# Designing a minibinder for the acetolactate synthase small subunit

How does a small protein grip a surface that is part grease and part bare backbone? This site on the acetolactate synthase small subunit from Eubacteriales sets a leucine-bearing helix beside an exposed β-strand edge, with charged residues around the rim. A partner has to cover nonpolar side chains while satisfying the backbone groups it buries.

Target sequence: MEKYNVLSVLVDNTPGLLLRVAGLFNRRAYNIASVVAAETEDPAITRMTIVVYSTDDTLEQVQKQLMKLVDVREVKVLNPHNAVCREHLLIKMENSEESRTAIVNIACLFDAKIIDSSEKSITFELTGEHDKLNSFINMLRPYGIKQLTKSGISAQERG

The starting 82-residue minibinder: GIELHIRREGDRAVIDVRDGDRTLRTELPVDEDLADDARDFLAENRDLIDPLYRRARVAIAESAMLIVQAGVKEVSVSLLRR

Predicted complex (target, then binder):
Amino acid sequence: MEKYNVLSVLVDNTPGLLLRVAGLFNRRAYNIASVVAAETEDPAITRMTIVVYSTDDTLEQVQKQLMKLVDVREVKVLNPHNAVCREHLLIKMENSEESRTAIVNIACLFDAKIIDSSEKSITFELTGEHDKLNSFINMLRPYGIKQLTKSGISAQERG
Amino acid sequence: GIELHIRREGDRAVIDVRDGDRTLRTELPVDEDLADDARDFLAENRDLIDPLYRRARVAIAESAMLIVQAGVKEVSVSLLRR
């Protein structure tokens, strides 16, 4: 059974690390939904959060292949029940007489913040789980999205 | 720091670069030139002598190759000033 899986990968913070990972994924035709790379508290280490759509068997293969790379120090499969997964969204919406009340009501339902407002647009900020952000975006889509910026998924084990 | 985000939307890549309060945005075709085009976009808009932006140019090109070559739909990279 295929599902979305989250890998947390610690790698040496050196040039070319993303290219080496790309080569691995390309050769195996894995279905990679997203990659988020950020430096950690140790400046020599980058954390890559990789979302893979796969079976458990394929996920294990991805994990083993990543561990073979010399730059990779650690690969963990994150259990959704024992991990925090967060994503940040900025979304600029059309601000018209017809849309204004609806988009503000939707933002209130999702507990999103208004961070900018002008005659022609309203920008909302929301941080949360991936599915929550997608639901928010989908509810707003009929009213005219001018710009959308997402951070990608950041994740860590709990505890 | 610098935050890079690239998302594929059909045959276009939407690229956002944020450096503090400054933001840059473009859309480029998803083809074999995407990595070079993204690298050039950043170079034309930022000071090339800043080491952080030299690292950002490498990272944006590598992110583009993940999209083009590996079929990744969305890549985000955060770089801290050292």

The starting binder lays its second helix against the target's helix and pairs its fourth strand with the target's strand edge. All structures and outcomes here are model predictions, so experiments could tell a different story.

## 1. R82K

Does R82K make the modelled binder stickier? No, about equally sticky. The binder's terminal Arg82 forms a salt bridge with target Glu39, while lysine keeps the charge but finds no lasting partner. That bridge seems to matter little, and arginine stays.

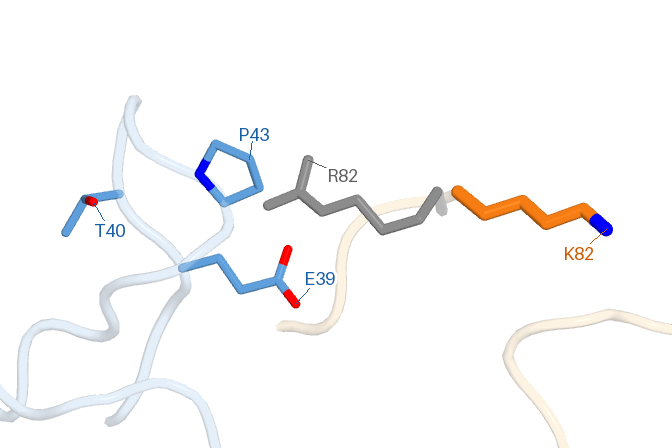
R82K near target Glu39 and Pro43, with the old side chain gray, the new one orange and target residues blue. Dashes in these pictures mark polar contacts in a single prediction; the text follows the consensus of the predictions, so the two can differ.

## 2. E62K

Is E62K predicted to be the better binder? No, far worse. Binder Glu62, in the second helix, hydrogen-bonds to the backbone of target Gly16 and rests against Gly16, Leu18 and Leu19. With lysine, no reliable complex emerges. A carboxylate can accept hydrogen bonds from the exposed NH groups at the start of a helix, which lysine cannot, and that probably explains the loss.

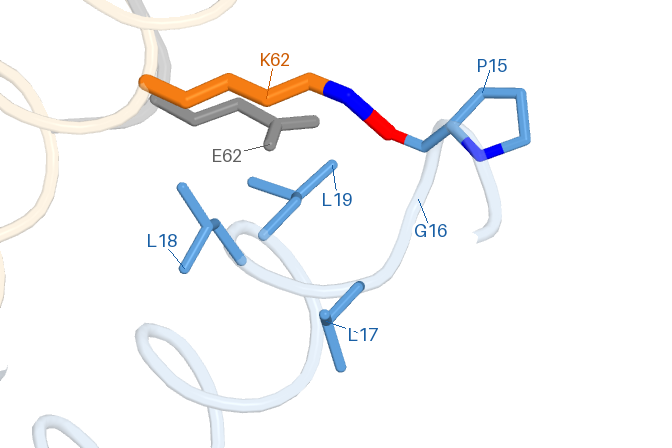
E62K beside target Gly16, Leu18 and Leu19.

## 3. S76P

Say we put S76P into the binder: gain, loss or no real change? A large predicted loss. Ser76, in the binder's fourth strand, pairs its backbone with target Val35 and Ala37 and touches Val36. The proline variant has no dependable placement. Proline lacks an amide hydrogen and distorts strands, so it likely breaks the pairing.

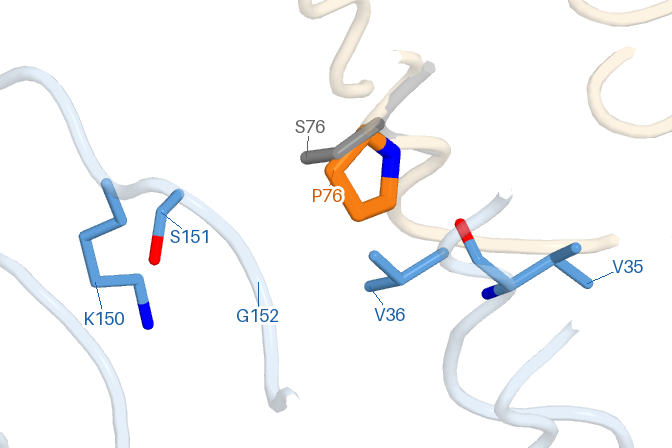
S76P laid onto the earlier design's pose, near target Val35 and Val36.

## 4. I49V

Does I49V reduce predicted affinity? No, it raises it. Position 49, in the binder's first helix, makes no steady target contact as either residue. Elsewhere, binder Arg7 gains a hydrogen bond to the backbone of target Leu148, while several contacts lapse, including binder Glu74's salt bridge with target Lys150. These shifts don't clearly explain the gain. Val49 joins the best design so far.

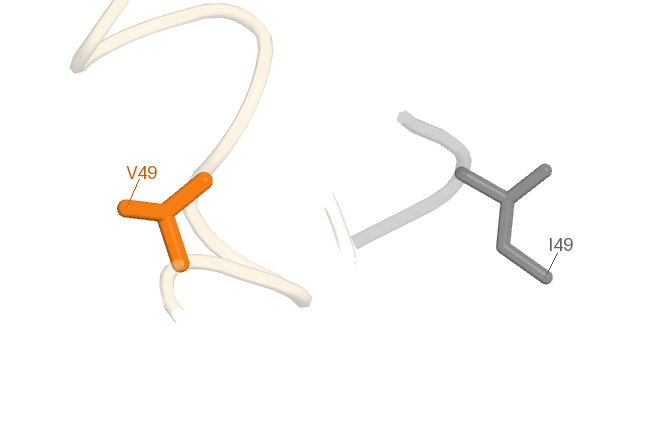
I49V with the old binder laid onto the new pose, and no target residue close enough to draw.

## 5. S78N

True or false: S78N would outperform the best design so far. False, they are predicted to tie. At this fourth-strand position, both residues pair with target Ala37 through the backbone and lean on Ala38. The binder's tail picks up contacts with target Glu39 and Pro43, to no net benefit, so serine stays.

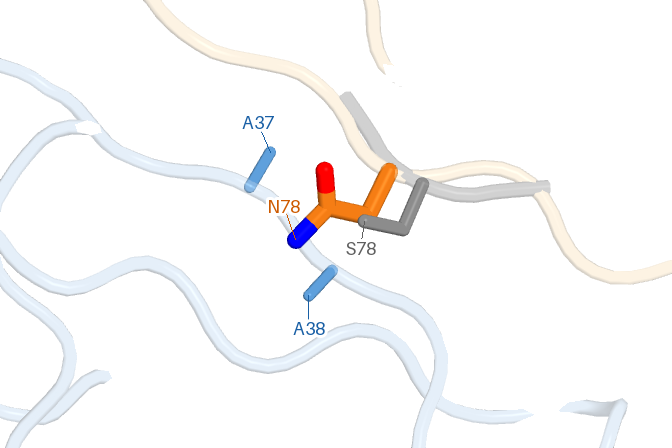
S78N beside target Ala37 and Ala38.

## 6. R7H

What binding outcome should we expect from R7H? Likely comparable. Histidine in the binder's first strand gives up Arg7's hydrogen bond to the backbone of target Leu148, which suggests that bond is dispensable. The substitution is not kept.

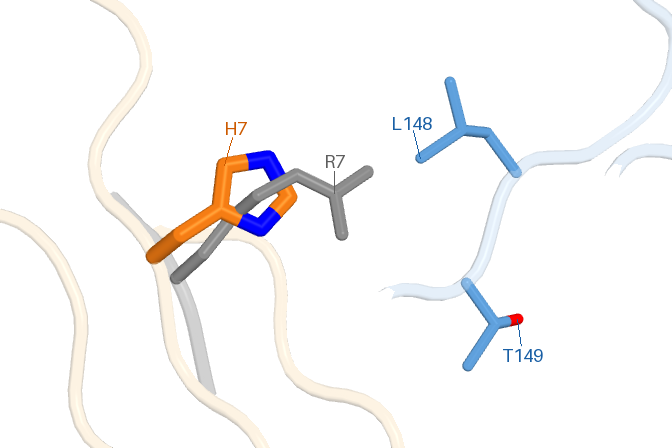
R7H near target Leu148 and Thr149.

## 7. S76Y

Does S76Y make the binder stickier? Yes, stickier in the prediction. Tyrosine preserves serine's strand pairing and contact with target Val36. It also reaches target Ser151 and Gly152 and hydrogen-bonds to the backbone of Lys150 and Ser151. Binder His5 and Arg7 lose hydrogen bonds to the target, but the ring plausibly compensates by covering surface that serine cannot reach. Tyr76 is carried forward.

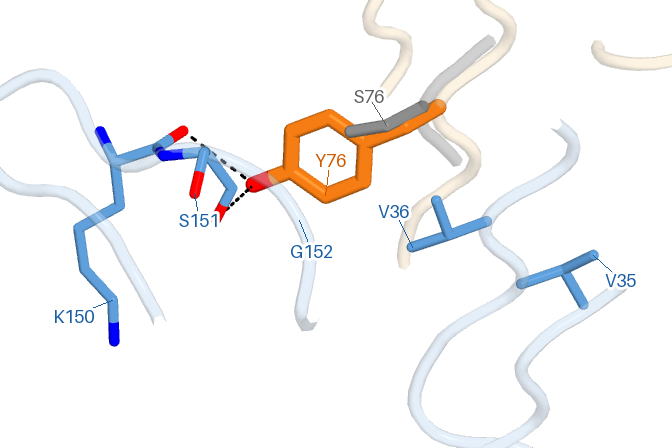
S76Y among target Val36, Lys150, Ser151 and Gly152.

## 8. A70D

Is A70D predicted to bind better? No, worse. Ala70, at the end of the binder's second helix, nestles against target Ala22 and Phe25. Aspartate touches Asn26 instead, and binder Lys73 loses its backbone bond to target Ile32 and its contact with Ala33. A charge probably sits poorly on this nonpolar patch, so alanine stays.

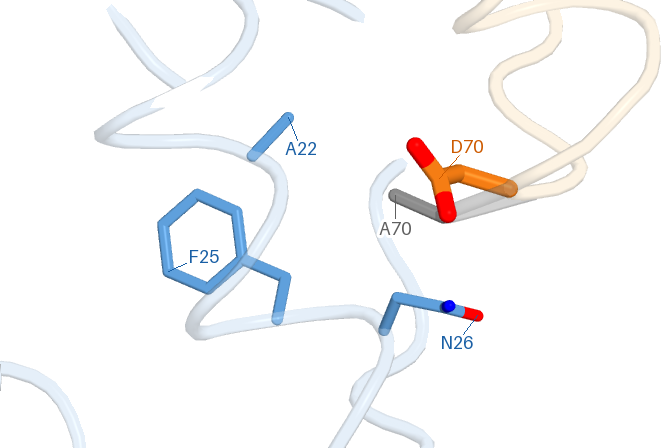
A70D beside target Ala22, Phe25 and Asn26.

## 9. E74D

Suppose we introduce E74D: does predicted binding rise, fall or hold? It holds. Both acids in the binder's fourth strand pair with the backbone of target Ala33 and Val35 and touch Ser34, although binder Lys73 loses its bond to target Ile32. Side-chain length appears secondary here, and glutamate remains.

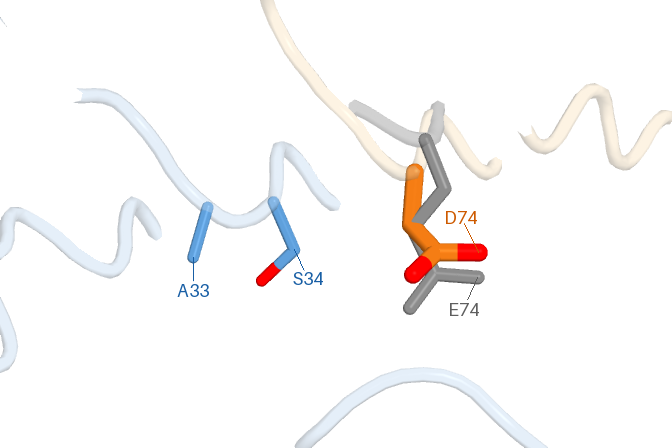
E74D beside target Ala33 and Ser34.

## 10. E62K

Does E62K reduce predicted affinity now that the binder carries Val49 and Tyr76? Yes, sharply. Glu62's hold on target Gly16, Leu18 and Leu19 again gives way to an uncertain complex. The gains elsewhere do not rescue lysine.

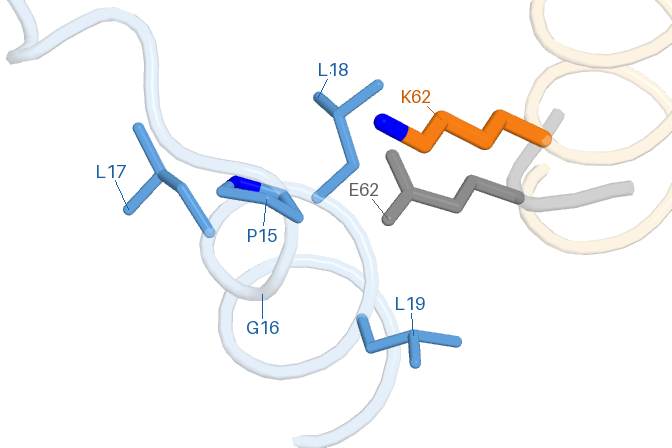
E62K near target Gly16, Leu18 and Leu19.

## 11. E62I

True or false: E62I would beat the best design so far. False, it is predicted to fall far short. Of glutamate's contacts, isoleucine retains only target Leu18, and binder Leu66 and Ala70 lose contact with target Leu18 and Ala22, respectively. Since an uncharged residue also fares badly, the likely problem for both replacements is the missing hydrogen-bond acceptor. Glu62 stays.

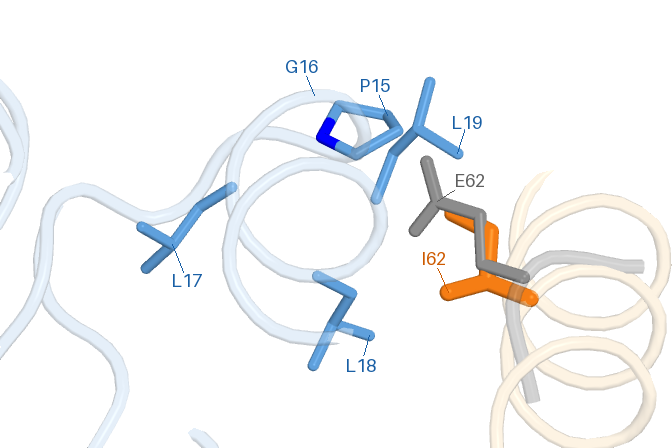
E62I near target Gly16, Leu18 and Leu19.

## 12. V75M

What should V75M do to binding? Likely very little. Val75, in the binder's fourth strand, only grazes target Val35, whereas methionine settles against both Val35 and Leu18. Binder Ala70 loses contact with target Ala22, perhaps offsetting the extra packing. Valine is retained.

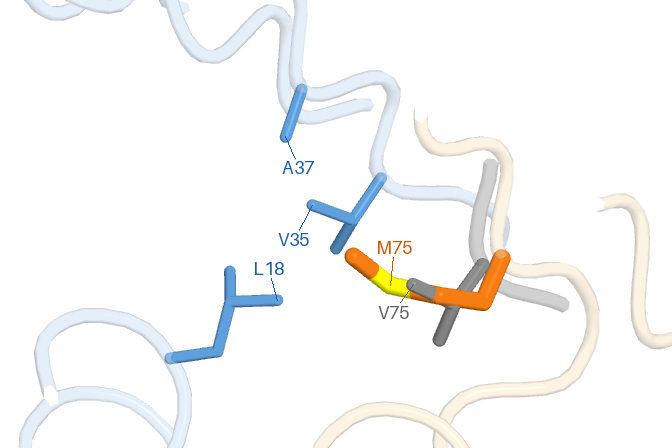
V75M among target Leu18, Val35 and Ala37.

## 13. R12E

Is the binder stickier with R12E? No, about the same in the model. Neither residue at this second-strand position engages the target steadily, which may be why reversing the charge goes unnoticed. Arginine stays.

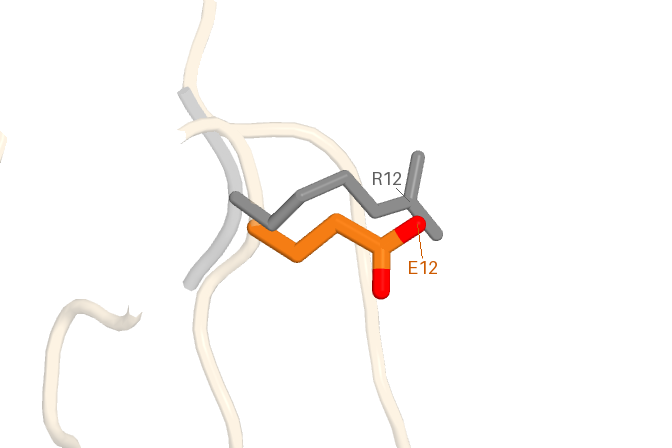
R12E, with no target residue close enough to draw.

## 14. I2V/Q69E

Is I2V/Q69E predicted to be the better binder? No, comparable. Position 2, in the binder's first strand, has no lasting target contact before or after. Position 69, in its second helix, just brushes target Asn26 as either glutamine or glutamate. Neither substitution is kept.

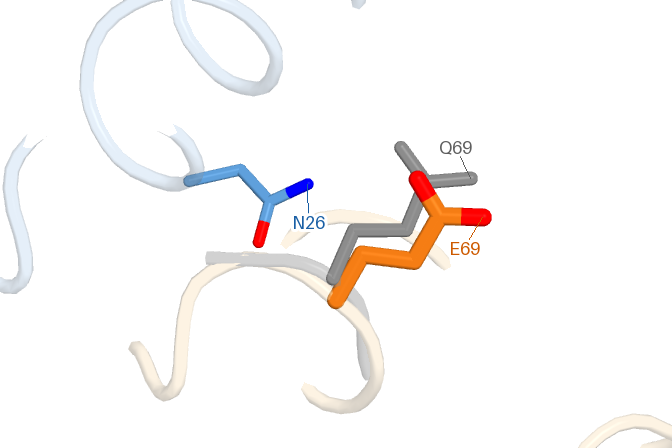
Q69E beside target Asn26.

## 15. Y53F/Y76F

Say we remove two hydroxyls with Y53F/Y76F: gain, loss or no change? A predicted gain. Position 53, in the binder's second helix, has no steady target contact either way. Phe76 gives up tyrosine's side-chain hydrogen bonds but keeps the strand pairing and packing, and adds packing against target Lys150.

Meanwhile, binder Glu62 gains a hydrogen bond to the backbone of target Leu18, Leu66 reaches target Val21, and Glu74 regains its salt bridge with Lys150, though Ala70 slips off target Ala22. The hydroxyl at 76 appears unnecessary, but neither substitution can take the credit alone. Both are carried forward.

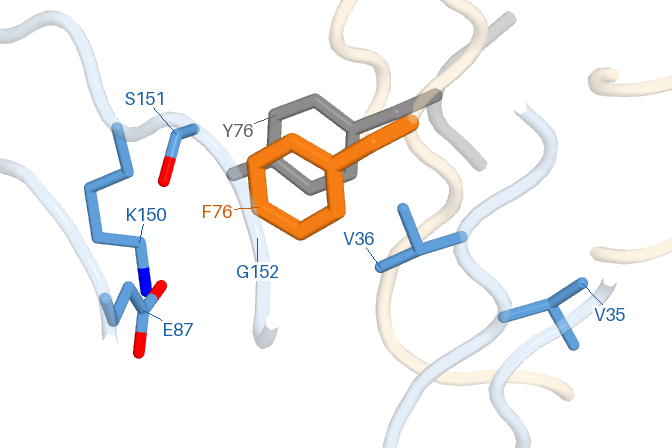
Y76F among target Val36, Lys150, Ser151 and Gly152.

## 16. L48R/I60A

Does L48R/I60A reduce predicted affinity? Yes, severely. Leu48 and Ile60, in the binder's first and second helices, make no steady target contact, yet the candidate has no reliable bound arrangement. Adding a charge and shrinking a hydrophobic side chain may disturb the binder's own fold, though the contacts cannot confirm this or separate the two. Both are discarded.

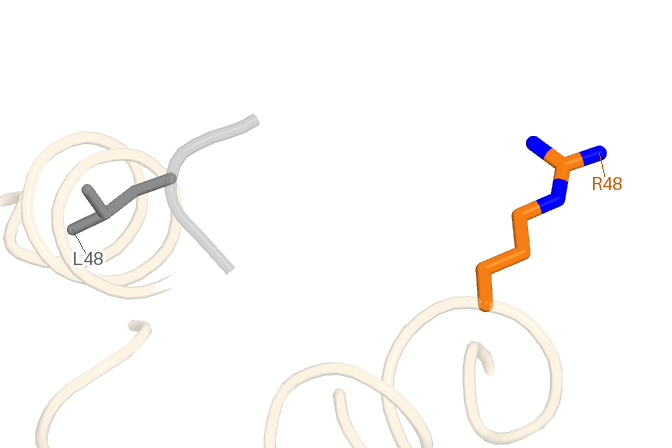
L48R laid onto the earlier design's pose, with no target residue close enough to draw.

## What this target wants

The best design overall is candidate 15, carrying I49V/Y53F/S76F. It is predicted to bind far better than the start, with a confidently modelled interface.

Its sequence: GIELHIRREGDRAVIDVRDGDRTLRTELPVDEDLADDARDFLAENRDLVDPLFRRARVAIAESAMLIVQAGVKEVFVSLLRR

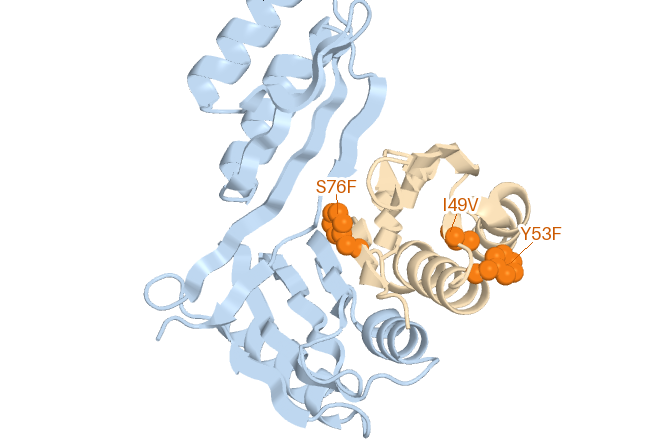
The final complex, with the target pale blue, the binder pale orange and side chains that differ from the start as orange spheres.

The predictions favor glutamate at binder position 62, hydrogen-bonding to the backbone of target Gly16 and Leu18. They also favor an unbroken strand pairing from binder Lys73 to Ser78, with an aromatic ring at 76 covering target Val36 and Lys150 through Gly152. Binder Met65, Leu66 and Val72 supply nonpolar packing and Arg55 a salt bridge to target Glu39, though none of these is varied here.

Binder positions 74, 75, 78 and 82 tolerate the modest swaps tried. The models argue against lysine or isoleucine at 62, proline at 76, aspartate in place of the small, nonpolar Ala70, and the L48R/I60A pair. They favor keeping Val49 and, alongside Phe76, Phe53, although neither holds the target directly.